Designing a nanobody against a bacterial RNA ligase domain-containing protein

The site on this bacterial RNA ligase domain-containing protein mixes aromatic rings and prolines with lysines, arginines and exposed loop backbone. A binder has to cover the nonpolar surface while leaving charged and polar groups with either water or a suitable partner.

Target sequence: MFFKFPSTPYIESKKDKVRKDKILSGKKVEQLLSQEVYVEEKIDGANLGISFGGDGKLLFQNRGSILYPPLEGQWAILEKWVEKYEEAMFEYLADRYILFGEWCYVTHSIYYDSLPDWFVGFDVFDKKSYRFLSVKNRNQIMKQIGICFVPALGQGIFKIEQLKGFFGKSQYSSSYCEGIYLRQDEGEFLKYRAKLVREDFQQRIEEHWSKKQIRHNKICYHNFPKTSLDAASFHEV

Starting nanobody (VHH) sequence: QLQLVESGGGLVQAGGSMRLSCAASRNISNLYVGWHRQAPGKQRELVAKIEDGTTEYADSVKGRFTISRDNTKNTVYLQMNSLKVEDTAVYYCAASFWEWGWDYWGQGTQVTVSS

Computed backbone of the complex, before any changes:
Amino acid sequence: MFFKFPSTPYIESKKDKVRKDKILSGKKVEQLLSQEVYVEEKIDGANLGISFGGDGKLLFQNRGSILYPPLEGQWAILEKWVEKYEEAMFEYLADRYILFGEWCYVTHSIYYDSLPDWFVGFDVFDKKSYRFLSVKNRNQIMKQIGICFVPALGQGIFKIEQLKGFFGKSQYSSSYCEGIYLRQDEGEFLKYRAKLVREDFQQRIEEHWSKKQIRHNKICYHNFPKTSLDAASFHEV
Amino acid sequence: QLQLVESGGGLVQAGGSMRLSCAASRNISNLYVGWHRQAPGKQRELVAKIEDGTTEYADSVKGRFTISRDNTKNTVYLQMNSLKVEDTAVYYCAASFWEWGWDYWGQGTQVTVSS
Repeated sequence: MFFKFPSTPYIESKKDKVRKDKILSGKKVEQLLSQEVYVEEKIDGANLGISFGGDGKLLFQNRGSILYPPLEGQWAILEKWVEKYEEAMFEYLADRYILFGEWCYVTHSIYYDSLPDWFVGFDVFDKKSYRFLSVKNRNQIMKQIGICFVPALGQGIFKIEQLKGFFGKSQYSSSYCEGIYLRQDEGEFLKYRAKLVREDFQQRIEEHWSKKQIRHNKICYHNFPKTSLDAASFHEV
Repeated sequence: QLQLVESGGGLVQAGGSMRLSCAASRNISNLYVGWHRQAPGKQRELVAKIEDGTTEYADSVKGRFTISRDNTKNTVYLQMNSLKVEDTAVYYCAASFWEWGWDYWGQGTQVTVSS
């Protein structure tokens, strides 16, 4: 079943580059930042959803539709890639969850030279409760599957200028990161989500990546054993 | 996929009242829901929204329109009183997981206010 992934609002952006209705009001920014948030690196790729239908068949979706074979272009290796994870995905997603991540096989705006995998997970949607999972519950599912997920950068109460301090070198590139996501949980579920993107990256968004020659990102297989990611963090929570 | 279906539109005389309904295909009590309208030749505008019991209204409809929600029926209502000719528009129901960024839309229902 296709699920349209909802837009994530900007905390701040140049008004003439992004529609005003995609930017949080100053009042809502104050409300969001008055409480503890999780800060994560924003990975520059294509939105990919992975789930199973009621018939037990594996489903892929981009932002707009279900992806049907034959898969081509940036999706060309997806069916081969998923074979490693398919059994665990069936067990832990079942017919209940949709796994969302950035598919990073093709370079979009940022060239990644040291990815841990082609897929970097950022959300799990619970079809039963119709909600996205909290950071803790999302990460638990992804860890049980063995999927890499977005780098955690910080947790706390921040002003906007402190958030911009997280704009640094990407964990997966010699380049600076695109920006950050902010998340605020309530119980087992995600309550609010927003993004803050670098100003110079927003200027580059005006140039559609399809106007450039196709380039593939690069995985660094030696740095990221998937079964040991975040194992220590579970012992603390 | 979430489906939203509007109903209750039609022709009404100025000064009259009308209630619009937005039926959802599932429980949407955890979502923001808004009524929007688009008059001919105009941009679509938000007229009312509801989130967890909190309501907000455009200045042009304050005191005349009331948004309400019945989660047992998966339905959101727009009660429109003291209707004016300038309220003539196609009215759309929309939903979102966040306060903004209306990602899920109904097909719209026509409201025509005659003088």

Every complex here is a computed model, and every binding outcome is a prediction drawn from such models rather than a measurement. Residues are numbered sequentially along each chain, not by an antibody scheme. Each round mutates the reference, meaning the best nanobody so far, and is compared with it.

Round 1. The mutations are R to Y at position 26 in CDR1 and T to D at position 54 in CDR2. R26 lies against target Y130, while T54 has no lasting contact. Predicted affinity increases greatly, and this variant becomes the reference. Y26 also rests on target Y130, and D54 remains unengaged. In CDR3, E99 and W100 gain hydrogen bonds to the backbone of target S25 and I23, though some packing is lost. These bonds may contribute, but neither mutation can be credited alone.

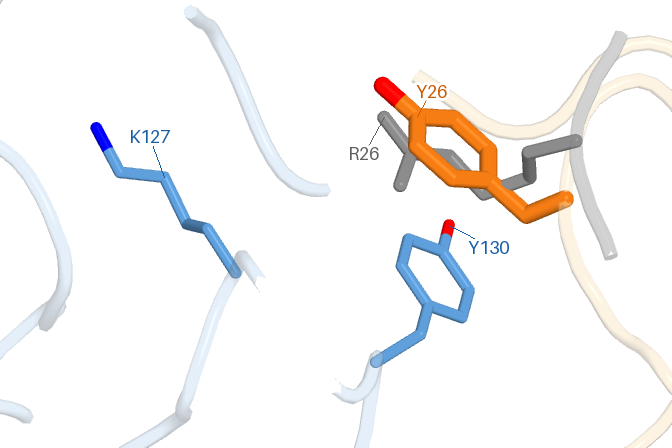
R to Y at position 26 beside target K127 and Y130, with the old side chain gray, the new one orange and target residues blue. Dashes in these pictures mark polar contacts in a single prediction; the text follows the consensus of the predictions, so the two can differ.

Round 2. Y to F at position 26 accompanies W to Q at position 100. Y26 contacts target Y130, and W100 touches target D21 and hydrogen-bonds to the I23 backbone. The pair is predicted to be neutral, so the reference stays. Both new residues preserve those contacts, and Q100 adds packing against target K22 and I23. The tyrosine hydroxyl and the indole ring both appear dispensable.

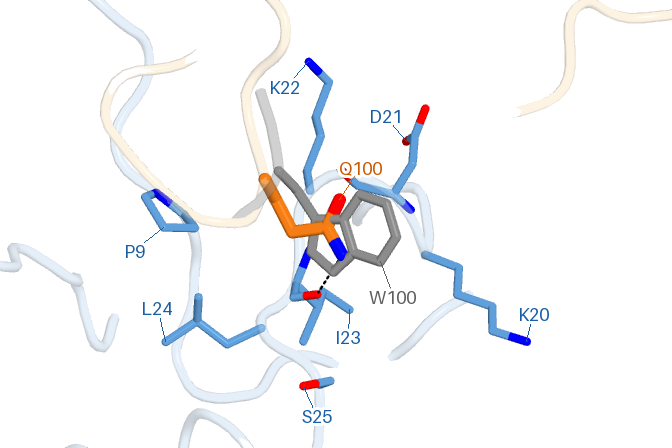
W to Q at position 100, with target P9 and K20 through S25.

Round 3. W to G at position 100 removes the side chain that meets target D21. Predicted affinity is essentially unchanged, and the reference is kept. G100 only grazes target P9, D21 and K22, suggesting that the large ring contributes little overall.

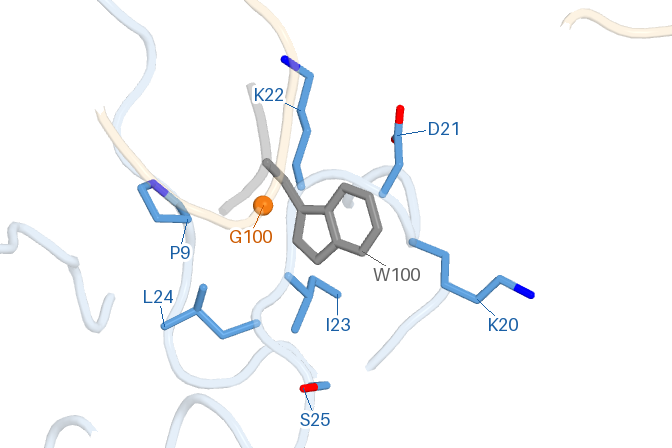
W to G at position 100, near target D21, K22 and I23.

Round 4. This round combines F to Y at position 97 with W to M at position 98, both in CDR3. F97 sits among target F3, P6, F125, Y130 and F132. W98 contacts target P9, F132, L190, Y192 and R193 and hydrogen-bonds to the S7 backbone. The predicted effect is strongly negative, and neither mutation is kept. No reliable binding arrangement emerges. Burying a hydroxyl among nonpolar rings, losing the broad indole, or both could be responsible.

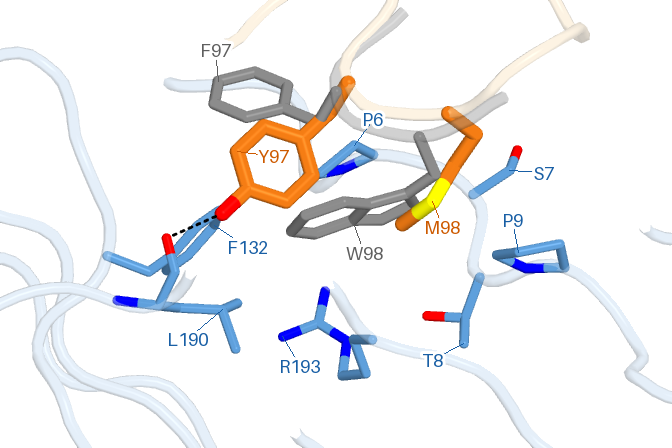
F to Y at position 97 and W to M at position 98, with target P6, P9, F132 and L190.

Round 5. In CDR1, Y to V at position 26 joins N to E at position 30. Y26 leans on target Y130, and N30 brushes target R131. Predicted affinity decreases sharply, leaving the reference in place. V26 still touches target Y130, and E30 forms a salt bridge with target R131 but also approaches target E186. Repulsion between the acids may outweigh the bridge, although the smaller valine or a lost hydrogen bond from binder E99 could also matter.

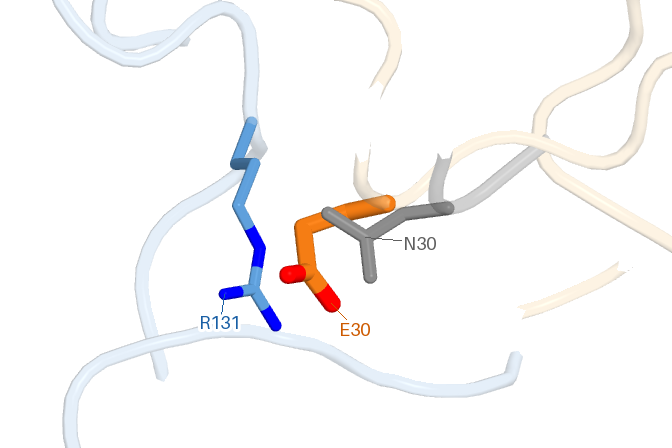
N to E at position 30, beside target R131.

Round 6. The mutations are F to L at position 97 and Y to F at position 104. F97 occupies the target's aromatic cluster, while Y104 touches target K4 and P6 and hydrogen-bonds to the K4 backbone. Together they are predicted to be highly deleterious and are dropped. The nanobody cannot be placed with confidence. Leucine may fill the cluster poorly, and phenylalanine has no hydroxyl to donate a hydrogen bond.

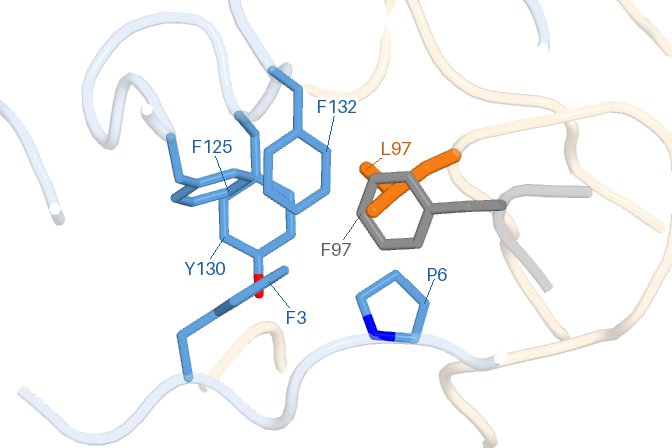
F to L at position 97, among target F3, P6, F125, Y130 and F132.

Round 7. W to R at position 98 replaces the ring lying between target P9, L190 and R193. The predicted effect is large and negative, so W98 stays. The variant has no dependable modeled position. Arginine probably cannot reproduce the indole's nonpolar packing, and it would bring positive charge close to target R193.

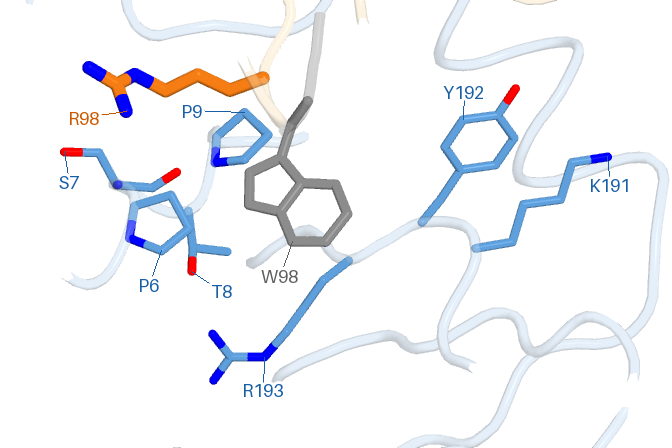
W to R at position 98, with target S7, P9, Y192 and R193.

Round 8. W to Y at position 98 comes with E to Y at position 99. W98 spans the target surface from P9 to R193, while E99 hydrogen-bonds to target S25 and lies against K28. Predicted affinity decreases greatly, and the reference holds. The new contacts are too uncertain to describe. A smaller ring at 98 may be insufficient, but losing the carboxylate at 99 is also a plausible cause.

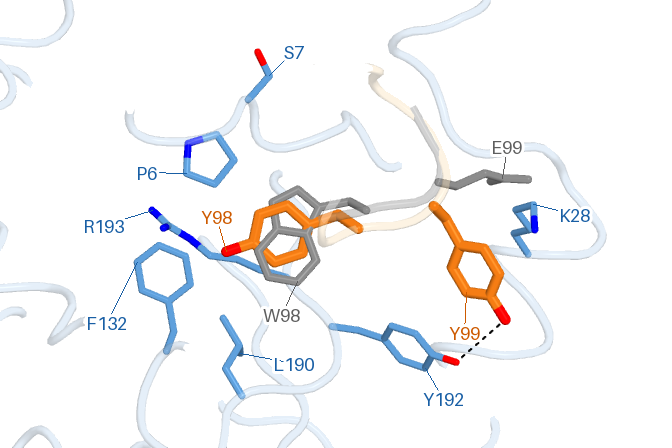
W to Y at position 98 and E to Y at position 99, with target K28, F132, L190 and R193.

Round 9. E to R at position 99 reverses the charge facing target S25 and K28. This is predicted to be strongly deleterious and is not carried forward. No convincing complex results, probably because arginine repels the lysine and cannot accept hydrogen bonds as glutamate does.

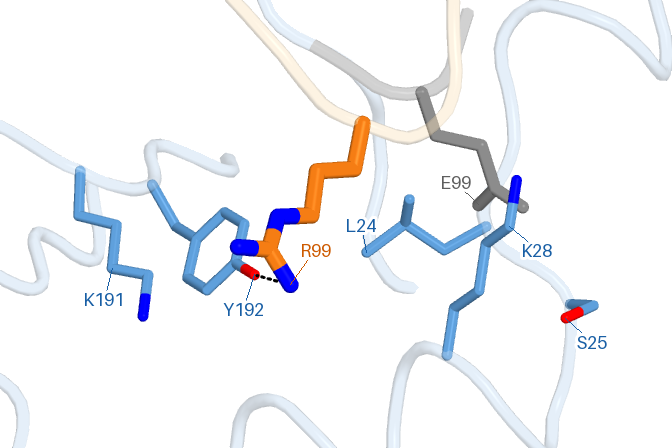
E to R at position 99, near target S25 and K28.

Round 10. F to L at position 97 is now paired with D to N at position 103. F97 contacts the aromatic cluster, and D103 touches target P6 and hydrogen-bonds to K4 and S7. The predicted effect is strongly negative, and the reference stands. The binding geometry is unresolved. Asparagine may weaken the bonds to target S7, but leucine, shared with round 6, could account for both results.

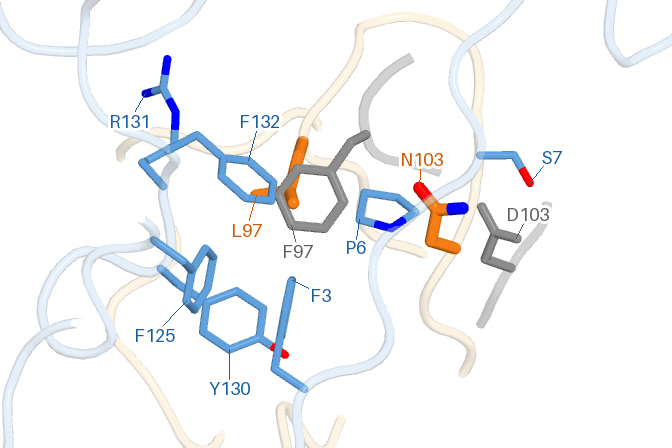
F to L at position 97 and D to N at position 103, with target F3, P6, S7 and F132.

Round 11. Y to M at position 26 and N to T at position 30 alter the residues that respectively contact target Y130 and skim R131. Predicted affinity decreases steeply, so both are discarded. The model offers no trustworthy placement. CDR1 may fit less well, but this pair cannot show which mutation is responsible.

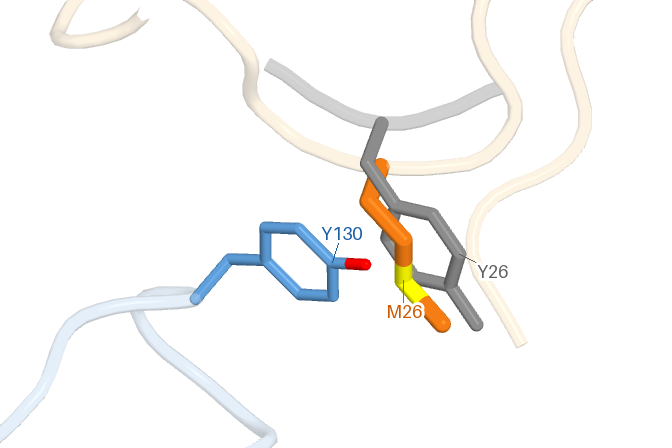
Y to M at position 26, beside target Y130.

Round 12. E to D at position 51 shortens a CDR2 side chain that scarcely reaches target K28. The predicted effect is negative, and E51 is retained. D51 makes a salt bridge with target K28, while binder E99 and W100 lose their hydrogen bonds to the target backbone. The new ion pair may come at the expense of CDR3's fit.

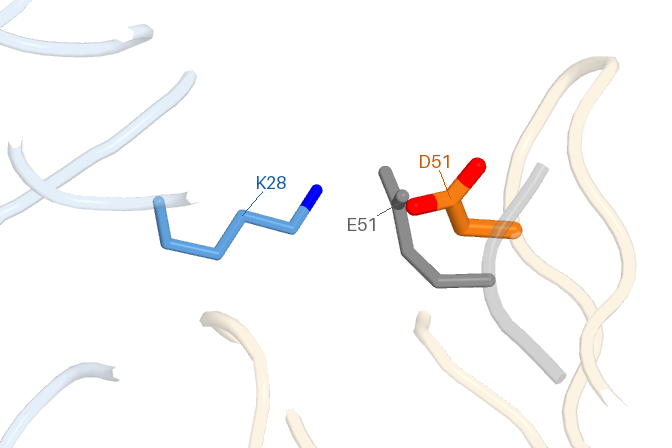
E to D at position 51, beside target K28.

Round 13. N to D at position 30 accompanies Y to T at position 32. N30 lightly touches target R131, while Y32 hydrogen-bonds to target K28 and rests on Y192. The combination is predicted to be severely deleterious and is set aside. No clear binding mode appears. Threonine is probably too short to replace the tyrosine, and an acid at 30 may be unfavorable, as suspected in round 5.

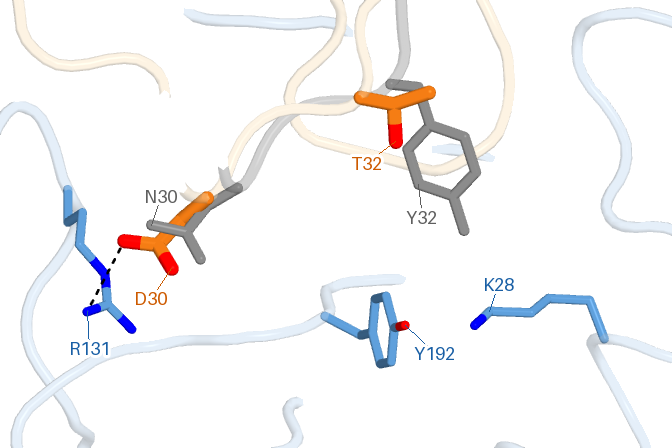
N to D at position 30 and Y to T at position 32, with target K28, R131 and Y192.

Round 14. N to T at position 30, at the edge of target R131, is made alone. Predicted affinity decreases greatly, and the reference is unchanged. T30 packs against that arginine, but CDR3 loses contact with target F132 and hydrogen bonds to the S25 and I23 backbone. The branched side chain may shift how the nanobody sits. This mutation could suffice to explain round 11.

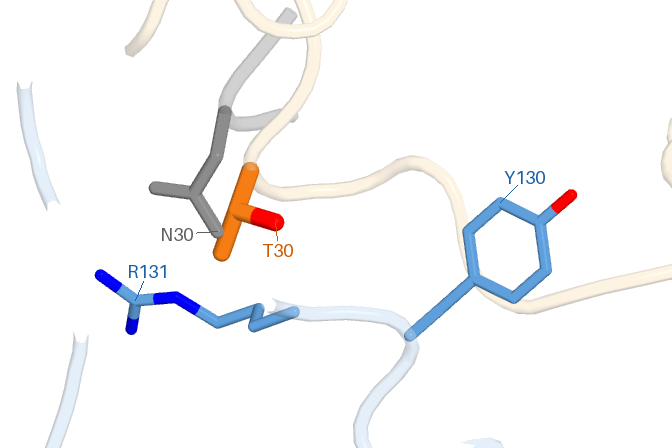
N to T at position 30, near target Y130 and R131.

Round 15. N to H at position 30 puts a ring in place of the amide that grazes target R131. The mutation is predicted to be beneficial and enters the reference. H30 lies against target Y130 and R131 and hydrogen-bonds to the Y130 backbone, although binder W98 loses contact with target F132. The flat, largely uncharged imidazole seems to supply packing and a polar bond together.

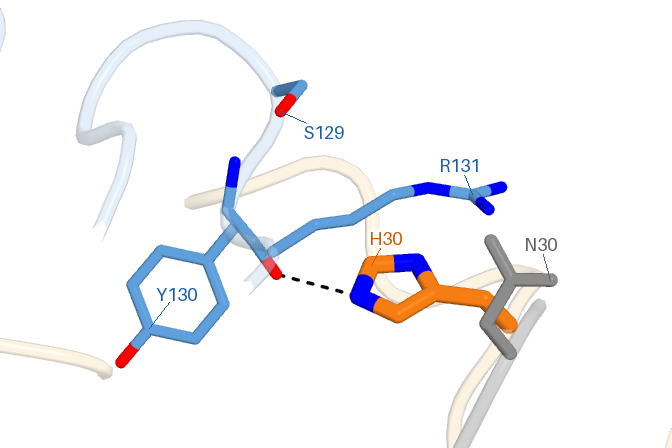
N to H at position 30, with target S129, Y130 and R131.

Round 16. Y to R at position 26 is combined with W to G at position 100. The old side chains touch target Y130 and D21, respectively. The predicted effect is neutral, so the reference remains. R26 keeps the contact with target Y130 and hydrogen-bonds to the K128 backbone. G100 makes little contact, but binder G101 gains a backbone hydrogen bond to target D21. Both positions appear tolerant here, which cautions against attributing round 1 to Y26 alone.

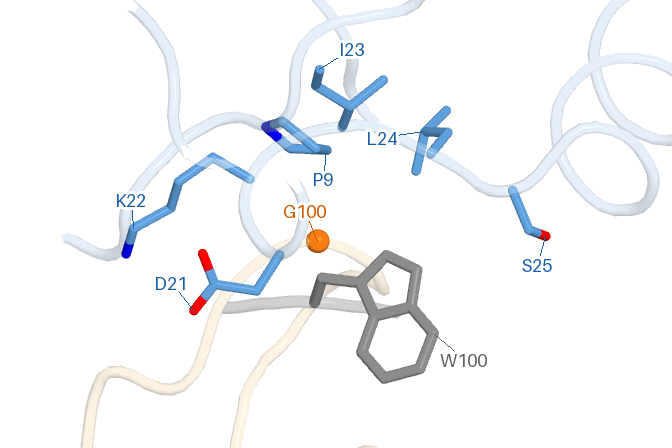
W to G at position 100, with target P9 and D21 through S25.

The best design overall comes from round 15 and carries Y26, H30 and D54. Its predicted affinity is far higher than that of the start, and its interface is modeled with confidence.

Final sequence: QLQLVESGGGLVQAGGSMRLSCAASYNISHLYVGWHRQAPGKQRELVAKIEDGDTEYADSVKGRFTISRDNTKNTVYLQMNSLKVEDTAVYYCAASFWEWGWDYWGQGTQVTVSS

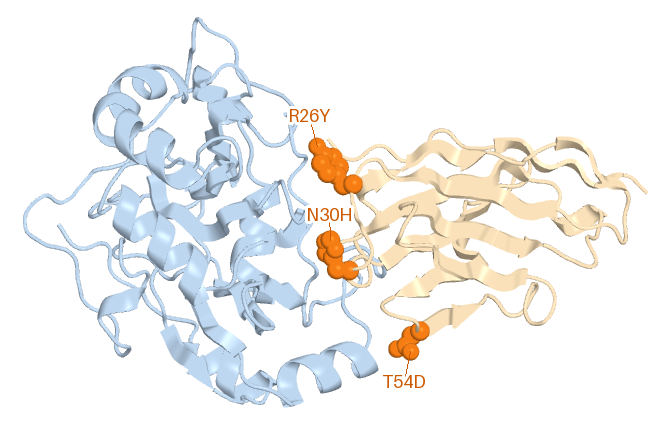
The final complex, with the target pale blue, the binder pale orange and side chains that differ from the start as orange spheres.

The predictions favor a binder with an aromatic CDR3 core: F97 in the target's aromatic cluster and W98 against target P9, L190, Y192 and R193. Beside this core, they favor an acidic E99 facing target S25 and K28. Binder D103 and Y104 hydrogen-bond to the target's N-terminal loop, and binder Y32 to target K28. Single mutations support keeping W98 and E99, whereas the case for F97, D103, Y104 and Y32 rests on contacts and paired mutations.

In CDR1, histidine is the preferred residue among those tried at position 30, and position 26 accommodates tyrosine, phenylalanine or arginine against target Y130. Position 100 needs no large side chain. The predictions argue against arginine at 98 or 99, threonine and probably acids at 30, and aspartate at 51. On this surface, an added salt bridge does not ensure higher predicted affinity, so it should be weighed against nearby charges and any CDR3 contacts that are lost.